The target is FlgN, a bacterial flagellar protein. Its site here is a mostly helical surface that mixes charged and polar side chains with a few hydrophobic ones.

Target sequence: MKSVRGEFVRKLGCLRLELQHLEESLRTNNLSGIEDQSRSIQDLLLDLVKQQRKLTRAEQLSLRPRFASLREDALHSLEVARRILDDSLEAMLVLVKSVQETSGYGRDAQGTSIMVDRKA

The binder is a nanobody (VHH), numbered sequentially along its chain and not by an antibody scheme.

Starting sequence: EVQLQASGGGLVQAGGSLRLSCAASRSLSSFRRMGWYRQAPGKQRELVASISSGGSTYYPDSVKGRFAISRDNAENTVYLQMNSLKPEDTAVYYCNTYDYDADLFWGQGTQVTVSS

Backbone model:
Amino acid sequence: MKSVRGEFVRKLGCLRLELQHLEESLRTNNLSGIEDQSRSIQDLLLDLVKQQRKLTRAEQLSLRPRFASLREDALHSLEVARRILDDSLEAMLVLVKSVQETSGYGRDAQGTSIMVDRKA
Amino acid sequence: EVQLQASGGGLVQAGGSLRLSCAASRSLSSFRRMGWYRQAPGKQRELVASISSGGSTYYPDSVKGRFAISRDNAENTVYLQMNSLKPEDTAVYYCNTYDYDADLFWGQGTQVTVSS
Repeated sequence: MKSVRGEFVRKLGCLRLELQHLEESLRTNNLSGIEDQSRSIQDLLLDLVKQQRKLTRAEQLSLRPRFASLREDALHSLEVARRILDDSLEAMLVLVKSVQETSGYGRDAQGTSIMVDRKA
Repeated sequence: EVQLQASGGGLVQAGGSLRLSCAASRSLSSFRRMGWYRQAPGKQRELVASISSGGSTYYPDSVKGRFAISRDNAENTVYLQMNSLKPEDTAVYYCNTYDYDADLFWGQGTQVTVSS
């Protein structure tokens, strides 16, 4: 039987690992992975909040460096996710512009559908 | 209750290969994450490979490129292929799973010994 503190530390490790998997899912556009890791992170956080209440004050204080380390890892993961999202948005904007330019059904100033000559 | 049975350890020469297996008593689809950890004498248990339900994998730098985690849902088994083994890979290897209720499960260890 493992101690409450020991189990708490192991679940903090699991949370850090889920963040690492989330970064990989973001880099590879693995949408099911992003959904799975996001739900896992939420479930772990809710469970850790409940378990934190079972720790003594001394145990909570001894874990402060681990919380600080996890916060830095989470901030890093958020920055990676932000950069990937920005890149994906830029790619989508380029695609939308490309589709509009190759569409045969643009609109003129009068709102009439027209066939526009396209150069491939 | 979930039972995880790790096997496939043994003695191998440096540069050699081993494949570890972890058979689960429950469908692998019931787990969010499966992984392999190792613990050398006098050291803390450390992660060596992890695979998520979506197939994403993670490896620390110490084993990246040498170890590969995989799974076979039909056999309810997770594998760790270990190549280019080094004496510092000597440890007891444990498989572990994490389910959708945030519960952790650990298997019994299997000894891997890499001689120089």

All structures and effects described here come from computation, and none was measured by experiment. Each mutant carries substitutions in the binder and is compared with the template, the best design so far.

What does Ser52Thr + Tyr58Leu, both in CDR2, do to the starting design?

Result: Predicted binding is reduced. Neither design can be placed reliably on the target, so contacts cannot explain the difference. The starting design remains the template.

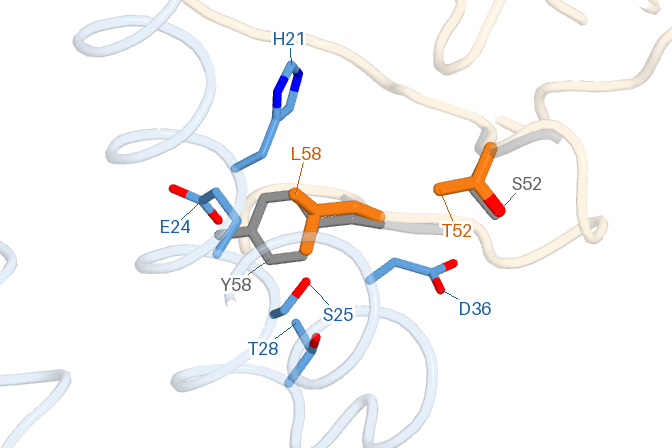
Ser52Thr + Tyr58Leu near target His21, Glu24 and Asp36, with the old binder laid onto the new pose (old side chains gray, new ones orange, target residues blue). Here and below, any dashes link polar atoms that lie close in one sampled model; the text follows the consensus of the predictions, so the two can differ.

How does Arg33Ile + Leu104Met fare?

Result: The pair is expected to enhance affinity greatly and becomes the template. A defined binding pose emerges, with Ile33 of CDR1 against target Leu17 and Glu18, and Met104 of CDR3 against target Arg10. A compact hydrophobic side chain probably suits Leu17 better than a long, charged arginine, though either substitution could contribute.

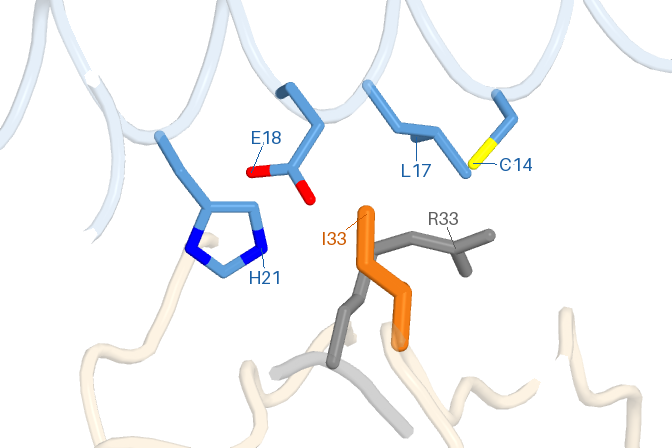
Arg33Ile beside target Cys14, Leu17, Glu18 and His21.

What follows from Ser50Asn + Ala102Ser?

Result: Predicted binding is reduced, and the template stays. In CDR2, Ser50 hydrogen bonds to target His21, whereas Asn50 only rests against it, and binder Ser56 also loses a bond to that histidine. In CDR3, Ala102 touches target Lys11 and Cys14, but the more polar serine keeps only Lys11. Losses in either loop may be responsible.

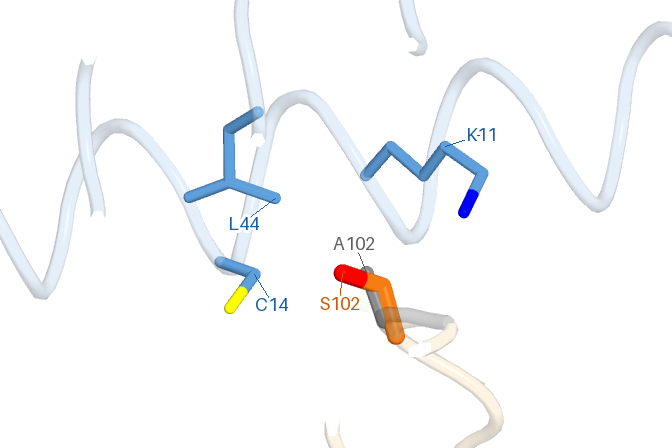
Ala102Ser with target Lys11, Cys14 and Leu44.

What is the effect of Arg32His + Ile33Leu in CDR1?

Result: Predicted binding is essentially unchanged, so the template is kept. Arg32 lies against target Glu18 and Leu44 and hydrogen bonds to Ser40. Histidine gives up Leu44 but bonds to both Glu18 and Ser40, perhaps an even trade. Leu33 covers target Leu17 and Glu18 just as isoleucine does, as befits a side chain of the same size and character.

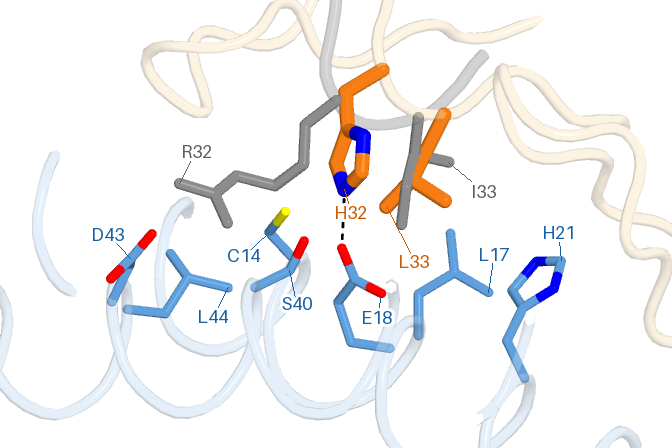
Arg32His + Ile33Leu among target Leu17, Glu18, Ser40 and Leu44.

How does Tyr98Ser + Met104Val in CDR3 compare with the template?

Result: It is expected to reduce affinity sharply and is discarded. In the template, Tyr98 spans target Gly13, Cys14 and Leu17, while Met104 reaches target Arg10. The mutant has no dependable pose, plausibly because the shorter side chains leave this stretch of helix uncovered.

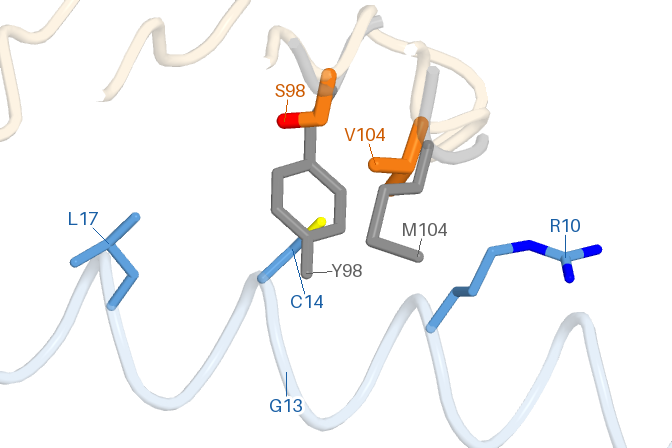
Tyr98Ser + Met104Val facing target Arg10, Gly13, Cys14 and Leu17.

What happens with Ile33Gln + Tyr58Phe?

Result: Predicted binding is greatly reduced, the pose becomes uncertain, and the template stands. Glutamine puts a polar amide where Ile33 meets target Leu17 and Glu18. Phenylalanine removes the hydroxyl from Tyr58, which lies against target Gln20 and His21. Lost hydrophobic packing at position 33 is a reasonable explanation, but the two effects cannot be separated.

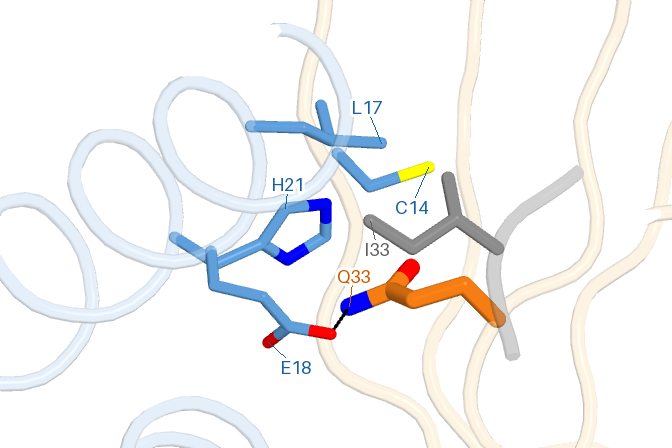
Ile33Gln beside target Cys14, Leu17, Glu18 and His21.

Where does Tyr98Lys + Ala102Phe lead?

Result: This mutant is expected to reduce affinity and is not kept. Of the tyrosine's target partners, Lys98 retains only Cys14. Phe102 leaves target Lys11 and Cys14 for Ser40, Asp43 and Leu44, with a backbone hydrogen bond to Arg10. CDR2 gains contacts, but binder Arg32 and Ile33 lose packing against target Leu44 and Glu18, respectively. The bulky ring may be shifting the fit of the whole binder.

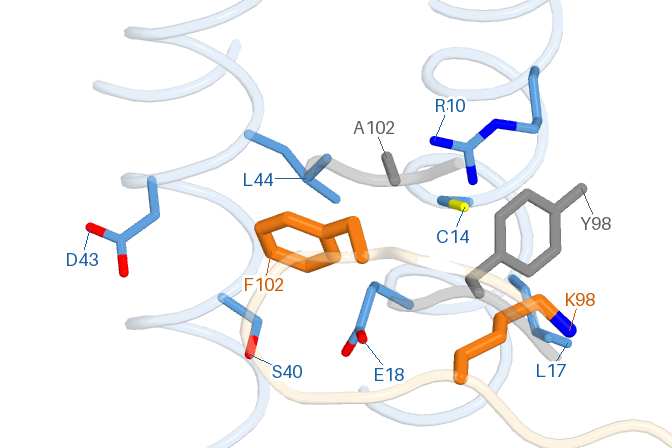
Tyr98Lys + Ala102Phe with target Arg10, Cys14, Ser40, Asp43 and Leu44.

What does Ser56Gly + Tyr98His do?

Result: Predicted binding is strongly reduced, with no reliable pose, so the template remains. Glycine lacks the hydroxyl through which Ser56 of CDR2 bonds to target His21 and Gln37. Histidine is aromatic, but smaller and more polar than tyrosine, and may cover target Cys14 and Leu17 less well.

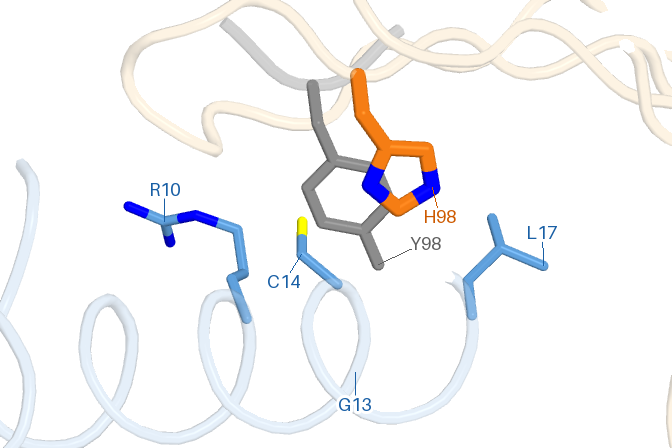
Tyr98His near target Arg10, Gly13, Cys14 and Leu17.

How does the template respond to Tyr58Phe + Tyr98Glu?

Result: The substitutions are expected to reduce affinity severely, and both are dropped. The binder no longer settles into a clear position. Glutamate brings a charge to the largely nonpolar target patch of Gly13, Cys14 and Leu17, where shedding water would probably be costly. The missing hydroxyl near target Gln20 and His21 may also matter.

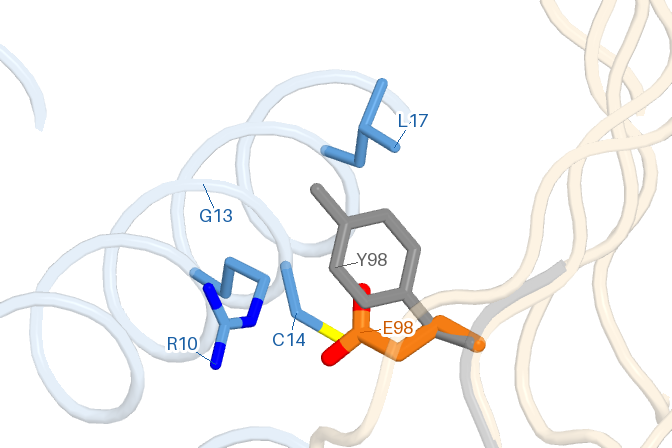
Tyr98Glu, laid onto the template's pose, near target Gly13, Cys14 and Leu17.

What comes of Ser52Met + Tyr98Arg?

Result: Predicted binding is again greatly reduced, leaving no trustworthy pose and the same template. Ser52 only grazes target His21 and Gln37, and there may be little room for methionine. Arginine, like glutamate, replaces the ring over target Cys14 and Leu17 with a charged group, suggesting that neither sign of charge suits that patch.

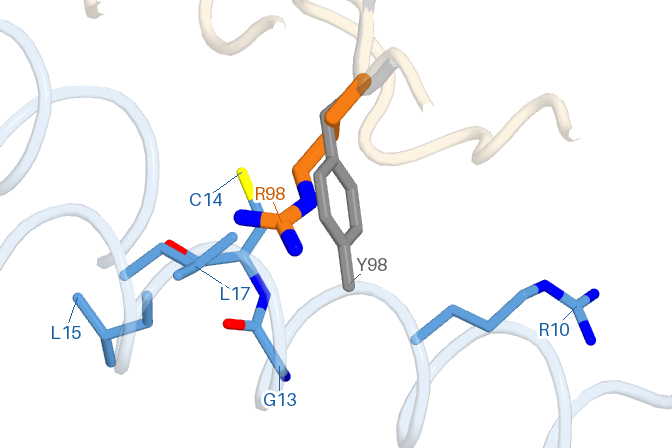
Tyr98Arg, laid onto the template's pose, near target Arg10, Cys14 and Leu17.

What about Tyr98Asp + Asp101Trp?

Result: This pair is expected to reduce affinity by a wide margin and is set aside. Aspartate is short and charged, an unlikely stand-in for tyrosine on target Gly13, Cys14 and Leu17. Tryptophan adds bulk where Asp101 just brushes target Lys11. The mutant cannot be placed with confidence, so the share of each is unknown.

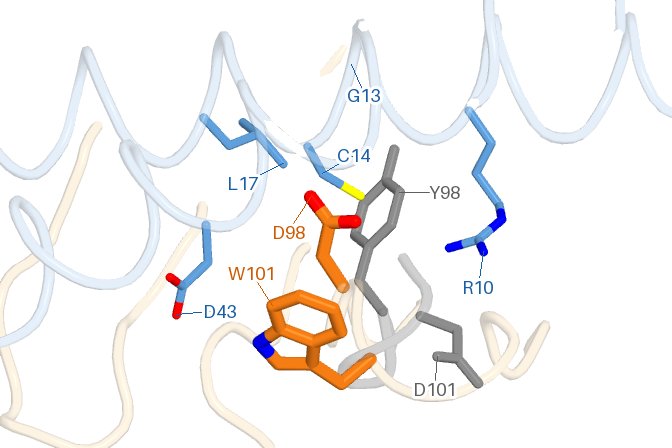
Tyr98Asp + Asp101Trp with target Arg10, Cys14, Leu17 and Asp43.

How does Arg32Trp + Ile51Thr perform?

Result: Predicted binding is reduced, and the template holds. Trp32 keeps target Glu18 and Leu44 and adds Cys14, but lacks arginine's hydrogen bond to Ser40. Meanwhile binder Ala102 loses its own contact with Cys14. Position 51 in CDR2 hardly reaches target His21 with either side chain. The extra packing may not repay the loss of a polar, positive partner for target Glu18.

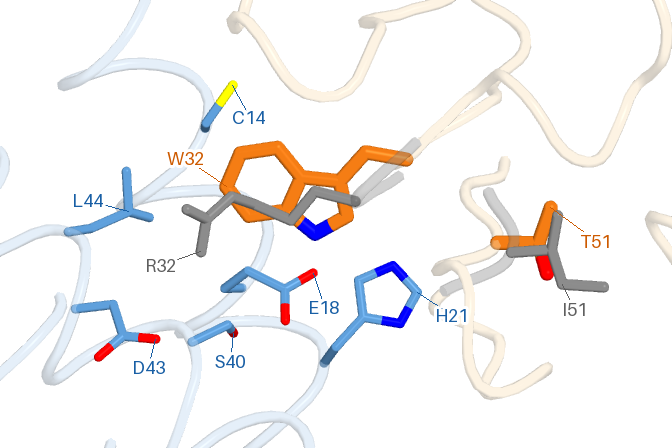
Arg32Trp + Ile51Thr among target Cys14, Glu18, His21, Ser40 and Leu44.

What is the effect of Arg32Gln + Ile33Val?

Result: Predicted binding is far lower, the pose is unresolved, and neither substitution is retained. Glutamine removes the positive charge beside target Glu18, and valine shortens the side chain that meets target Leu17. Since histidine and leucine are tolerated at these positions, size may matter at 33 as well as hydrophobicity, although glutamine could also be the cause.

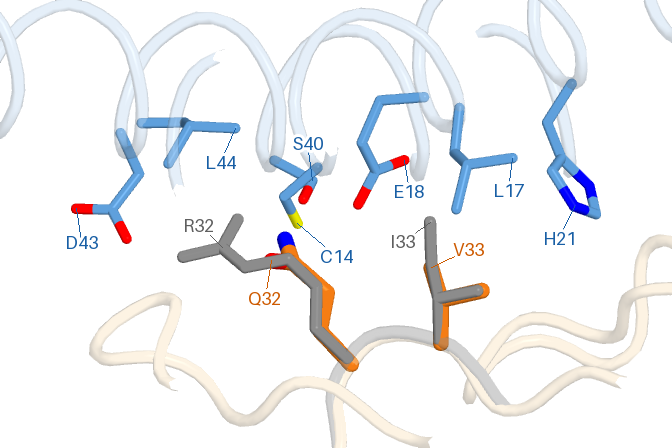
Arg32Gln + Ile33Val, laid onto the template's pose, near target Leu17, Glu18 and Ser40.

What happens with Leu28Ile + Tyr58Leu?

Result: Predicted binding is improved, and this mutant becomes the template. Position 28 in CDR1 has no lasting target contact before or after, and Leu58 meets target Gln20 and His21 as tyrosine does. The gains lie nearby: binder Ser52 now rests on target His21 and bonds to Gln37, and the backbone of binder Gly54 bonds to target Asn30, although Tyr98 loses target Gly13. The smaller leucine may let CDR2 settle closer. Tyr58Leu also appears in the unfavorable first mutant, so any benefit seems to depend on context.

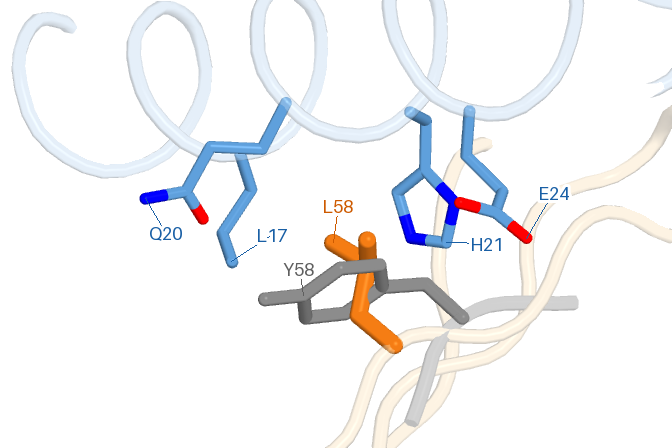
Tyr58Leu beside target Leu17, Gln20, His21 and Glu24.

How does Ser52Thr + Gly54Arg fare on this template?

Result: It is expected to enhance affinity, and both substitutions are carried forward. Arg54 exchanges glycine's backbone bond to target Asn30 for packing and a salt bridge with Asp36, despite lying near the target's positive Arg39. Thr52 stays on target His21 but gives up the bond to Gln37. Binder Arg32 also pairs with Asp36, leaving target Ser40 and Leu44, and binder Ser56 trades its backbone bond to His21 for a bond to Asn30. Charge pairing at Asp36 probably outweighs these losses, though Arg54 is not tested alone.

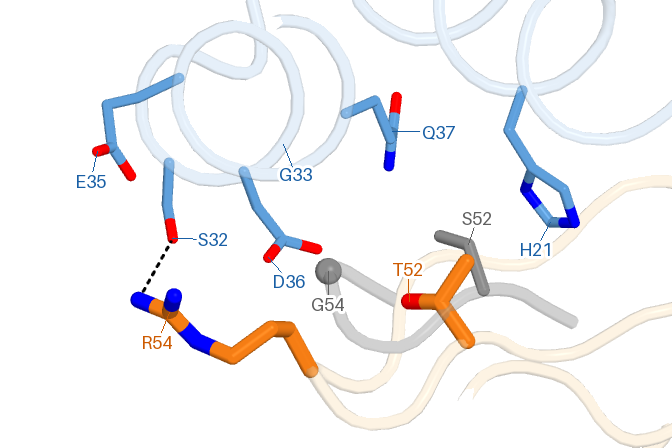
Ser52Thr + Gly54Arg with target His21, Glu35, Asp36 and Gln37.

What follows from Ser56Gly + Leu58Tyr?

Result: Predicted binding is reduced, so the template is kept. Ser56 hydrogen bonds to target Asn30 and Gln37, whereas glycine merely skims His21. Tyr58 touches target Gln20 and His21 but not Glu24, which leucine reaches in this template. Binder Arg32 returns to packing against target Glu18 and Leu44 and loses its salt bridge with Asp36. Together these changes suggest a looser hold by CDR2 that extends to CDR1.

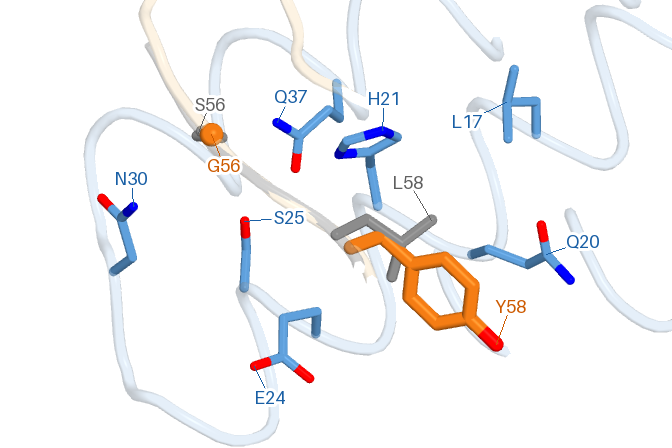
Ser56Gly + Leu58Tyr among target Gln20, His21, Glu24, Asn30 and Gln37.

The best design overall is Leu28Ile + Arg33Ile + Ser52Thr + Gly54Arg + Tyr58Leu + Leu104Met. Its predicted binding is greatly improved over the start, and its interface is modelled with moderate confidence.

Final sequence: EVQLQASGGGLVQAGGSLRLSCAASRSISSFRIMGWYRQAPGKQRELVASITSRGSTLYPDSVKGRFAISRDNAENTVYLQMNSLKPEDTAVYYCNTYDYDADMFWGQGTQVTVSS

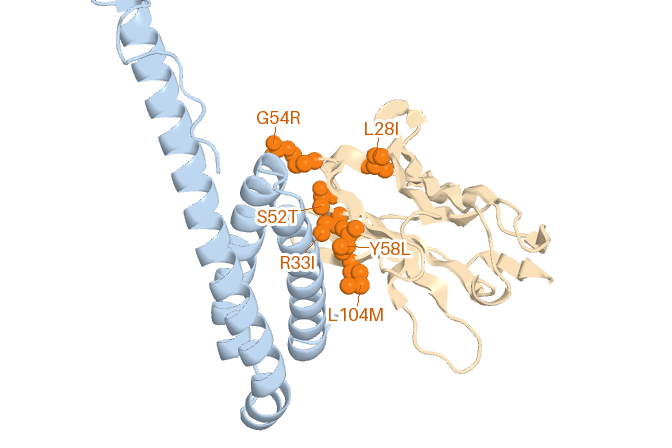
The whole final complex, with the target pale blue, the binder pale orange and the side chains that differ from the start as orange spheres.

Because the substitutions come in pairs, the preferences of single positions are inferences. Along the target helix bearing Lys11, Cys14 and Leu17, the predictions favor uncharged packing from the binder: isoleucine or leucine at 33, tyrosine at 98 and a small alanine at 102. Around target His21 they favor a compact CDR2, with Ser50 hydrogen bonding to the histidine, Thr52 and Leu58 lying against it, and Ser56 bonding to target Asn30 and Gln37. The target's acidic residues are best met by arginines, with binder Arg32 pairing with Glu18 and Asp36, and Arg54 with Asp36.

The predictions disfavor small or charged replacements for binder Tyr98, as well as histidine there. They also argue against polar or shorter side chains at 33, tryptophan or glutamine at 32, and removing the serine hydroxyls at 50 and 56.